The target is an acyl carrier protein from Streptomyces: MTKGYSTVVDILVDKFRCAEEELTPATTVEDVDLDSLAQVEFAITLENRIGRPFSEDQLTLDTTLGEIAAAVESSLSVGTSYEK

The starting binder is a nanobody of 126 residues: QVQLVESGGGLVQPGGSLRLSCAASGFESLPYTPYLMGWFRQAPGQGLEAVAAIDVITGTPYYADSVKGRFTISRDNSKNTLYLQMNSLRAEDTAVYYCAALAGNSRNLRGRLYYWGQGTLVTVSS

Predicted structure:
């Protein structure tokens, strides 16, 4: 489990009470059992945790937890800003 | 210019009630209305927590588990005002409560049209 993926899973389990065994890197945001309010809170929590916003296309309902984890990992490891 | 102004906060004893209001203005200048409006709260030294929201189009309410059965969100479309009725208040409900509106593409969680109020303090203390 990468540091990026651990971060995503910890947020979902600890704050949103998701079952860890139901989360995989292939799980999409839409497939996580979060209602519309929880989805917004998740996005805000992720950005606050890593200290910067995701780019516009990095966080949609079709984005997988693995893809989110890769974006988080990149931010934690290098600390560089990305612009389109 | 979009503005959200919260009111109705104050000091109340456990078991008491408060009604928060959020007056929204300036959304007429936007190409789209918000799709979600809601309340978030932040206790001292803690992160932001979602409380309740309402789908502006369908009217469907959403609640955090910690407030279900105690809080009721509603919206008056004619006055462009969002309400949060808070009953059976507990010490853990103490926080600054923020009104928020989200516009843009609802499938993009990074929608750039997040609008926030300045907050209203609710203190629940015996």
């Amino acid at each position: 489990m990468t540091k990026g993926y651990s971060t995503v899973v910890d947020i979902l389990v600890d704050k949103f009470r998701c079952a860890e065994e139901e989360l995989t890197p292939a799980t999409t945001v839409e497939d996580v059992d979060l209602d519309s309010l929880a989805q917004v809170e998740f996005a805000i929590t992720l950005e606050n945790r890593i200290g910067r916003p995701f780019s516009e296309d990095q966080l949609t309902l079709d984005t997988t937890l693995g893809e989110i984890a890769a974006a988080v990992e990149s931010s934690l490891s290098v600390g560089t800003s990305y612009e389109k | 210019q979009v503005q959200l102004v919260e009111s109705g906060g104050g000091l109340v004893q456990p078991g008491g009630s408060l009604r928060l209001s959020c007056a929204a203005s300036g959304f007429e200048s936007l190409p789209y209305t918000p799709y979600l409006m809601g309340w978030f709260r932040q206790a001292p030294g803690q992160g932001l927590e979602a409380v309740a929201a309402i789908d502006v189009i369908t009217g469907t309410p959403y609640y955090a588990d910690s407030v279900k059965g105690r809080f009721t969100i509603s919206r008056d479309n004619s006055k462009n005002t969002l309400y949060l009725q808070m009953n059976s208040l507990r010490a853990e409900d103490t926080a600054v409560y923020y009104c928020a509106a989200l516009a843009g593409n609802s499938r993009n969680l990074r929608g750039r049209l997040y609008y926030w109020g300045q907050g209203t303090l609710v203190t629940v203390s015996s």

The site centres on a helical stretch of the target, where Leu37, Val40, Ala43 and Ile44 form a hydrophobic strip. Beside it runs a loop carrying Leu59 and Leu61, and around both lie acidic residues, including Glu30, Glu47 and Asp62. The nanobody covers the strip largely with its framework and its second binding loop, CDR2, while its third, CDR3, reaches across to the target's loop. Numbering is sequential along each chain and follows no antibody scheme. Nothing here is measured; every structure and effect is predicted.

The first design puts isoleucine in place of Tyr62 and leucine in place of Arg107. Set against the starting nanobody, our working design, it is predicted to bind worse. Tyr62, in CDR2, normally rests on the target's Asp35, Ser36 and Leu37, while Arg107, in CDR3, forms salt bridges with the target's Glu30 and Asp62. The substitutions remove a ring and a charge together, and the variant has no reliable modelled position to show which matters more.

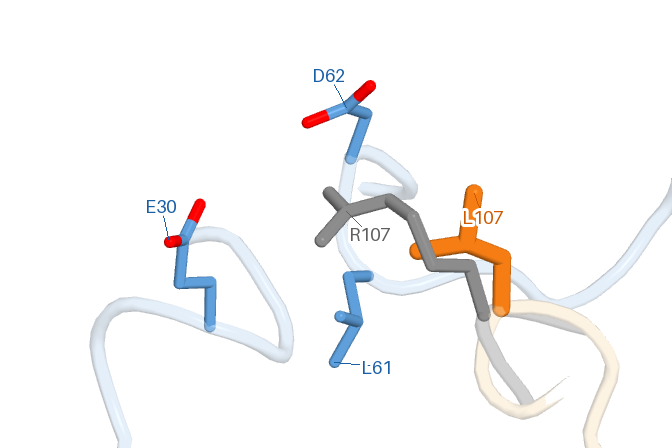
Leucine in place of Arg107 beside the target's Glu30, Leu61 and Asp62, with the old side chain gray, the new one orange and target residues blue. The close-ups each come from a single predicted structure, whose polar contacts are dashed; the text counts only contacts that most of the models share.

Asparagine in place of Leu109, lysine in place of Arg110 and phenylalanine in place of Tyr114, all in CDR3, are harmful to predicted binding. In the working design, Leu109 nestles among the target's Val29, Gln39, Leu59 and Leu61, Arg110 pairs with its Glu47, and Tyr114 touches its Ile44. The new contacts are uncertain, but a polar amide in leucine's mostly greasy seat is a plausible cost.

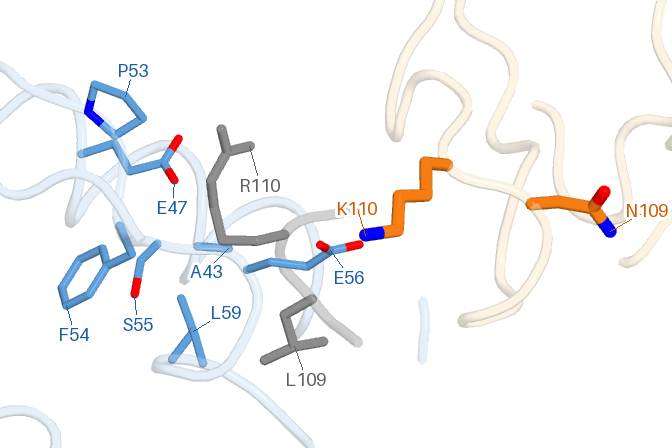
Asparagine in place of Leu109 and lysine in place of Arg110, laid onto the earlier pose near the target's Ala43, Glu47 and Leu59.

Next come arginine in place of Tyr62, leucine in place of Arg107 and glutamate in place of Arg112. These would seem to leave predicted affinity lower. Arg112, in CDR3, only grazes the target's Glu56, and none of the new side chains can be placed with confidence. Making CDR3 less positive may suit this acidic surface poorly, though the ring at position 62 is also gone again.

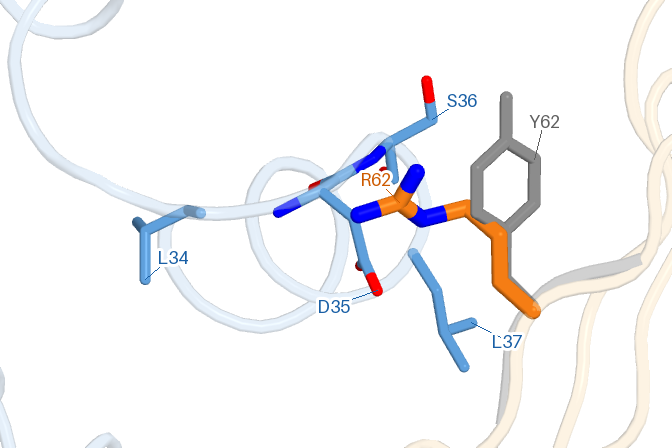
Arginine in place of Tyr62, laid onto the earlier pose near the target's Asp35, Ser36 and Leu37.

With asparagine in place of Arg107 and lysine in place of Arg110, the nanobody is modelled as an about equally effective binder. Asn107 gives up both salt bridges but keeps its packing and backbone hydrogen bond with the target's Leu61. Lys110 preserves the salt bridge to the target's Glu47 and trades contact with Phe54 for Ala43. The charge at position 107 therefore looks dispensable, at least in this pairing. The working design stays as it is.

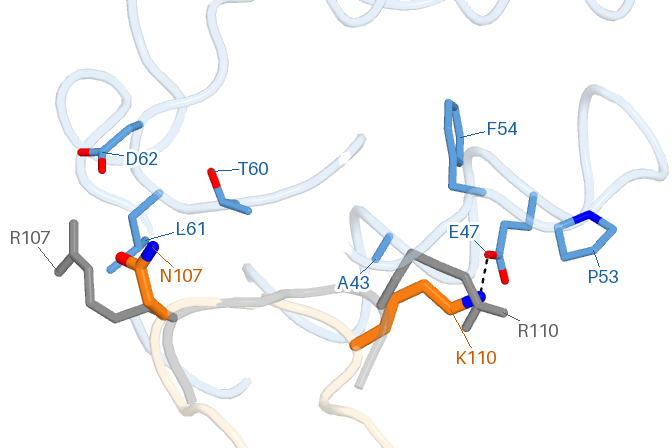
Asparagine in place of Arg107 and lysine in place of Arg110, with the target's Ala43, Glu47, Leu61 and Asp62.

The binder then takes serine in place of Asn108 and valine in place of Leu109. Little net effect follows for computed binding. Ser108 keeps the hydrogen bond to the backbone of the target's Glu56 and also leans against that residue. The shorter Val109 no longer reaches the target's Val29, but touches Thr60 and holds the backbone bond to Leu59. A smaller hydrophobic side chain appears adequate here.

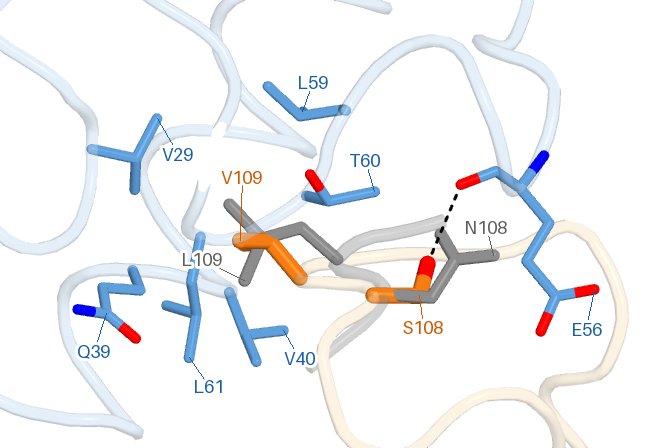
Serine in place of Asn108 and valine in place of Leu109, with the target's Val29, Glu56, Leu59 and Thr60.

Phenylalanine in place of both Tyr62 and Leu109 is compared with the working design, and predicted binding comes out about the same. Phe62 meets the same target residues as tyrosine, suggesting that the ring does the work. Phe109 adds the target's Ala43 and Thr60 to its neighbours but loses the backbone bond to Leu59, so gain and loss may cancel.

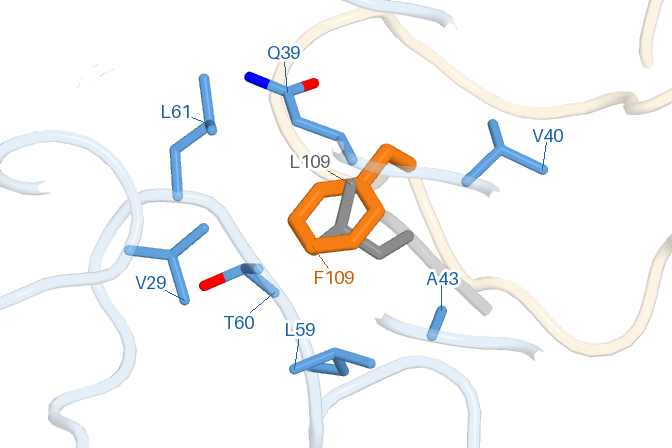
Phenylalanine in place of Leu109, among the target's Val29, Gln39, Ala43, Leu59 and Leu61.

Isoleucine in place of Tyr62, aspartate in place of Leu102 and glutamine in place of Arg107 together hurt predicted binding. Leu102, in CDR3, ordinarily lies against the target's Val40. No dependable arrangement emerges for the variant, but a carboxylate would be costly to bury on that hydrophobic strip. Losing the ring at position 62 could also contribute.

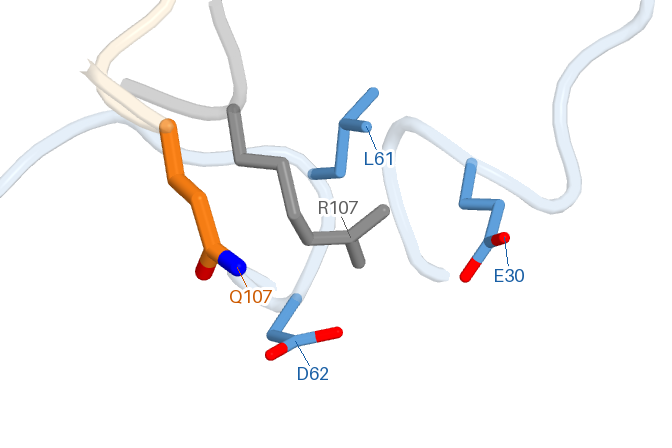
Glutamine in place of Arg107, beside the target's Glu30, Leu61 and Asp62.

Tryptophan in place of both Leu109 and Arg110 appears to leave modelled affinity about where it was. Trp109 fits among leucine's old neighbours and reaches the target's Ala43 and Thr60. Trp110 spreads across the hydrophobic strip and replaces the salt bridge to the target's Glu47 with a hydrogen bond. However, position 109 loses its backbone bond to the target's Leu59, and the binder's Leu102 comes off Val40. Broader contact brings no clear advantage, and neither substitution is kept.

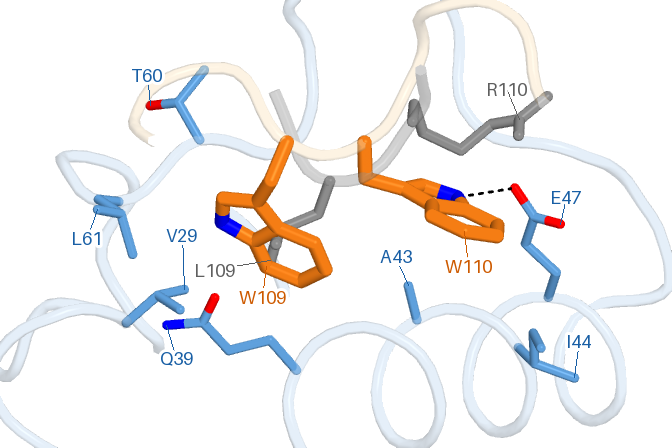
Tryptophan in place of Leu109 and Arg110, with the target's Val29, Ala43, Ile44, Glu47 and Leu61.

A design with valine in place of Ala53 and histidine in place of Leu109 is predicted to be a weaker binder. Ala53, in CDR2, sits against the target's Leu37, where valine might be crowded. Histidine is more polar than the valine, phenylalanine and tryptophan tolerated at position 109. Either explanation is an inference, since the variant's contacts are unresolved.

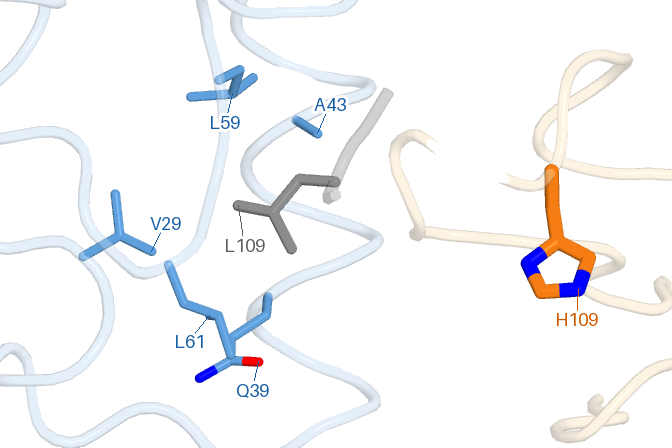
Histidine in place of Leu109, laid onto the earlier pose among the target's Val29, Gln39, Leu59 and Leu61.

The binder next receives lysine in place of Leu102 and asparagine in place of Arg107. Computed binding suffers, and the model settles on no clear fit. Because Asn107 was tolerated earlier, suspicion falls on Lys102. Both a negative and a positive residue have now replaced the leucine facing the target's Val40 in designs that fare worse, which suggests this spot prefers a nonpolar partner.

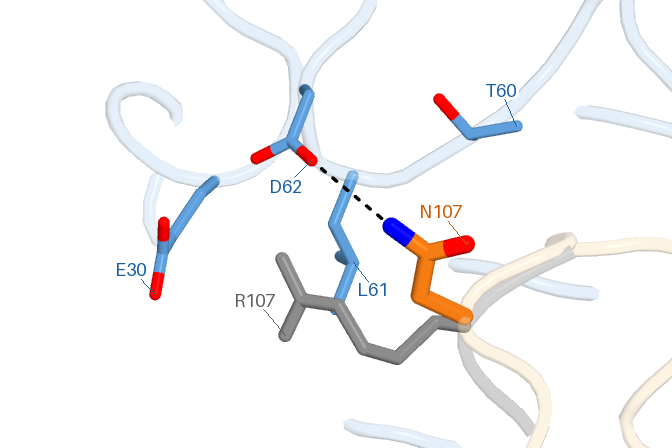
Asparagine in place of Arg107, with the target's Glu30, Thr60, Leu61 and Asp62.

Tyrosine in place of Arg107 and tryptophan in place of Asn108 are weighed against the working design, and predicted binding is worse. The original residues hydrogen-bond to the target's backbone at Leu61 and Glu56, respectively. Two adjacent bulky rings may disturb that close approach, although their positions are too uncertain to tell.

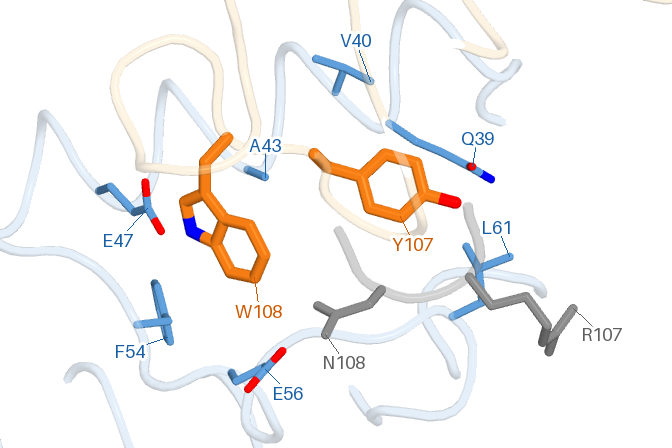
Tyrosine in place of Arg107 and tryptophan in place of Asn108, laid onto the earlier pose near the target's Phe54, Glu56 and Leu61.

Phenylalanine in place of Tyr35 and glycine in place of Arg110 benefit predicted binding. Position 35, in CDR1, has no lasting contact with the target before or after. Gly110 surrenders the salt bridge to the target's Glu47 and instead bonds backbone to backbone with Leu59. Nearby, the binder's Gly111 gains a backbone bond to the target's Phe54, and Asn108 settles against Glu56 of the target. Glycine's flexibility may let the two main chains draw together, though its effect is not isolated. Both substitutions enter the working design.

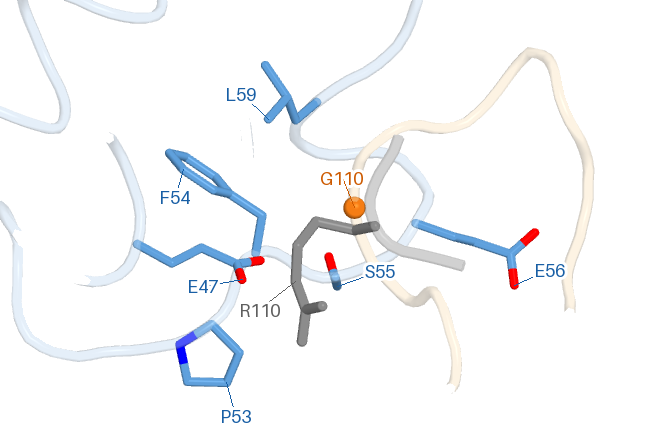
Glycine in place of Arg110, with the target's Glu47, Phe54, Glu56 and Leu59.

On this new background, leucine in place of Ser106, tryptophan in place of Arg107 and tyrosine in place of Arg112 leave expected affinity far lower. Beforehand, Ser106 and Arg112 only brush the target around Gln39, whereas Arg107 engages its Glu30, Leu61 and Asp62. The variant yields no trustworthy structure of the complex. It is the second setback involving an aromatic residue at position 107, hinting that this part of CDR3 handles bulky rings badly.

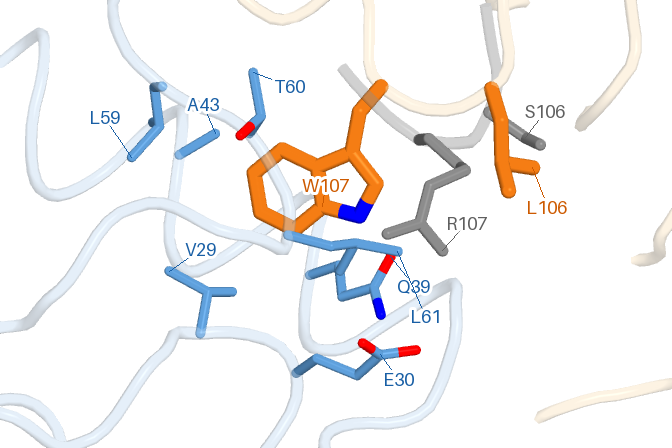
Leucine in place of Ser106 and tryptophan in place of Arg107, laid onto the earlier pose near the target's Glu30, Gln39 and Leu61.

With phenylalanine in place of Tyr62 and isoleucine in place of Leu102, the nanobody is a stronger predicted binder. Phe62 keeps the ring's contacts with the target's Asp35, Ser36 and Leu37, while Ile102 touches Val40 more lightly than leucine did. The binder's Leu109 shifts from the target's Ala43 to Val29. These small changes do not readily explain the gain. Both substitutions are carried forward.

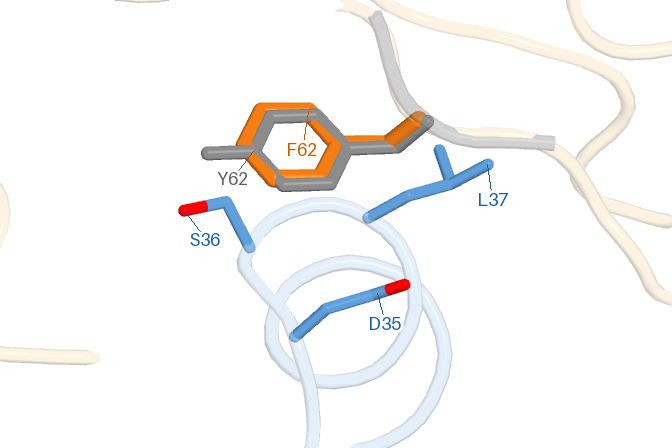
Phenylalanine in place of Tyr62, against the target's Asp35, Ser36 and Leu37.

The binder now takes tyrosine in place of Phe62, glutamate in place of Asn105 and tyrosine in place of Arg112. Modelled binding improves, making this the working design. Position 62 keeps its partners, and Glu105, in CDR3, makes no steady contact where asparagine skimmed the target's Glu56. Tyr112 lies on the target's Val40 and Ala43, a surface that plausibly suits a ring better than a charge.

Elsewhere, the framework's Phe40 and Leu48 regain contact with the target's Ile44, and Leu48 its hydrogen bond to Lys15. The binder's Leu109 lets go of the target's Val29, and Gly111 of its Phe54. Tyr112 is the most visible contributor, but the credit belongs to the set.

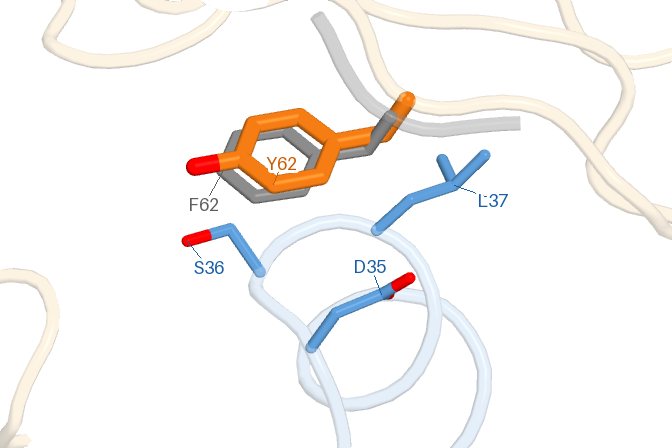
Tyrosine in place of Phe62, against the target's Asp35, Ser36 and Leu37.

Arginine in place of both Gly110 and Tyr112 is tested against that design, and binding is predicted to be far worse. Restoring these starting residues removes the glycine that bonds to the backbone of the target's Leu59 and the ring that covers its Val40 and Ala43. Where the arginines would sit is unclear. The result supports the value of at least one of the replaced residues without separating them.

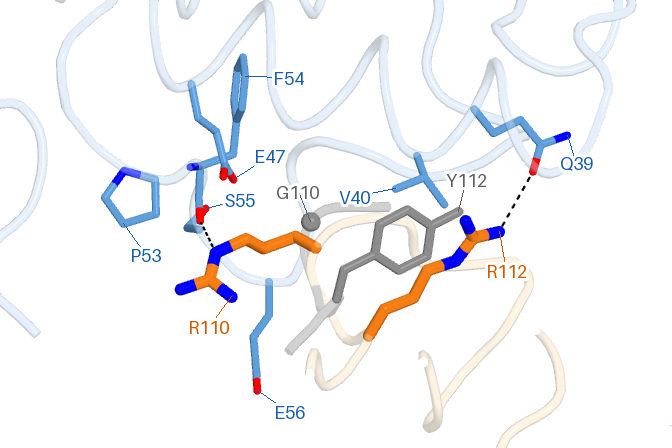
Arginine in place of Gly110 and Tyr112, with the target's Gln39, Val40, Glu47 and Phe54.

The best design overall thus carries Phe35, Ile102, Glu105, Gly110 and Tyr112, and is predicted to bind far better than the start, with a confidently modelled interface: QVQLVESGGGLVQPGGSLRLSCAASGFESLPYTPFLMGWFRQAPGQGLEAVAAIDVITGTPYYADSVKGRFTISRDNSKNTLYLQMNSLRAEDTAVYYCAAIAGESRNLGGYLYYWGQGTLVTVSS

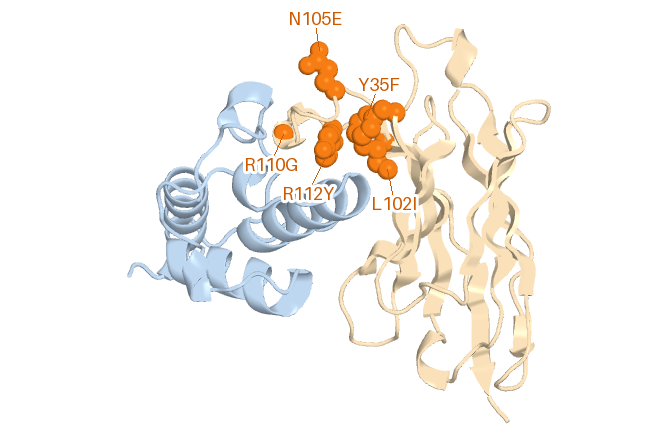
The whole final complex, with the target pale blue, the binder pale orange and side chains that differ from the start as orange spheres.

The predictions favor a binder that covers the target's hydrophobic strip with nonpolar and aromatic side chains. The binder's Phe40, Ala50 and Ala53 meet the target's Leu37; its Leu48, Tyr114 and Trp116 meet Ile44; and its Ile102 and Tyr112 meet Val40. Position 62 does best with an aromatic ring and position 102 with leucine or isoleucine, while position 109 accepts hydrophobic residues from valine to tryptophan.

Along the target's loop, the predictions favor backbone pairing, with the binder's residue 107 bonded to Leu61, and Leu109 and a flexible Gly110 bonded to Leu59. The best design has salt bridges from Arg107 to the target's Glu30 and Asp62, and from Asp65 to its Arg17, but the charges at binder positions 107 and 110 appear negotiable. Since substitutions always came in groups, the cautions are inferences: avoid charge at 102, polar residues at 109, loss of the ring at 62, bulky hydrophobic residues across 106 to 108, and a joint return to arginine at 110 and 112.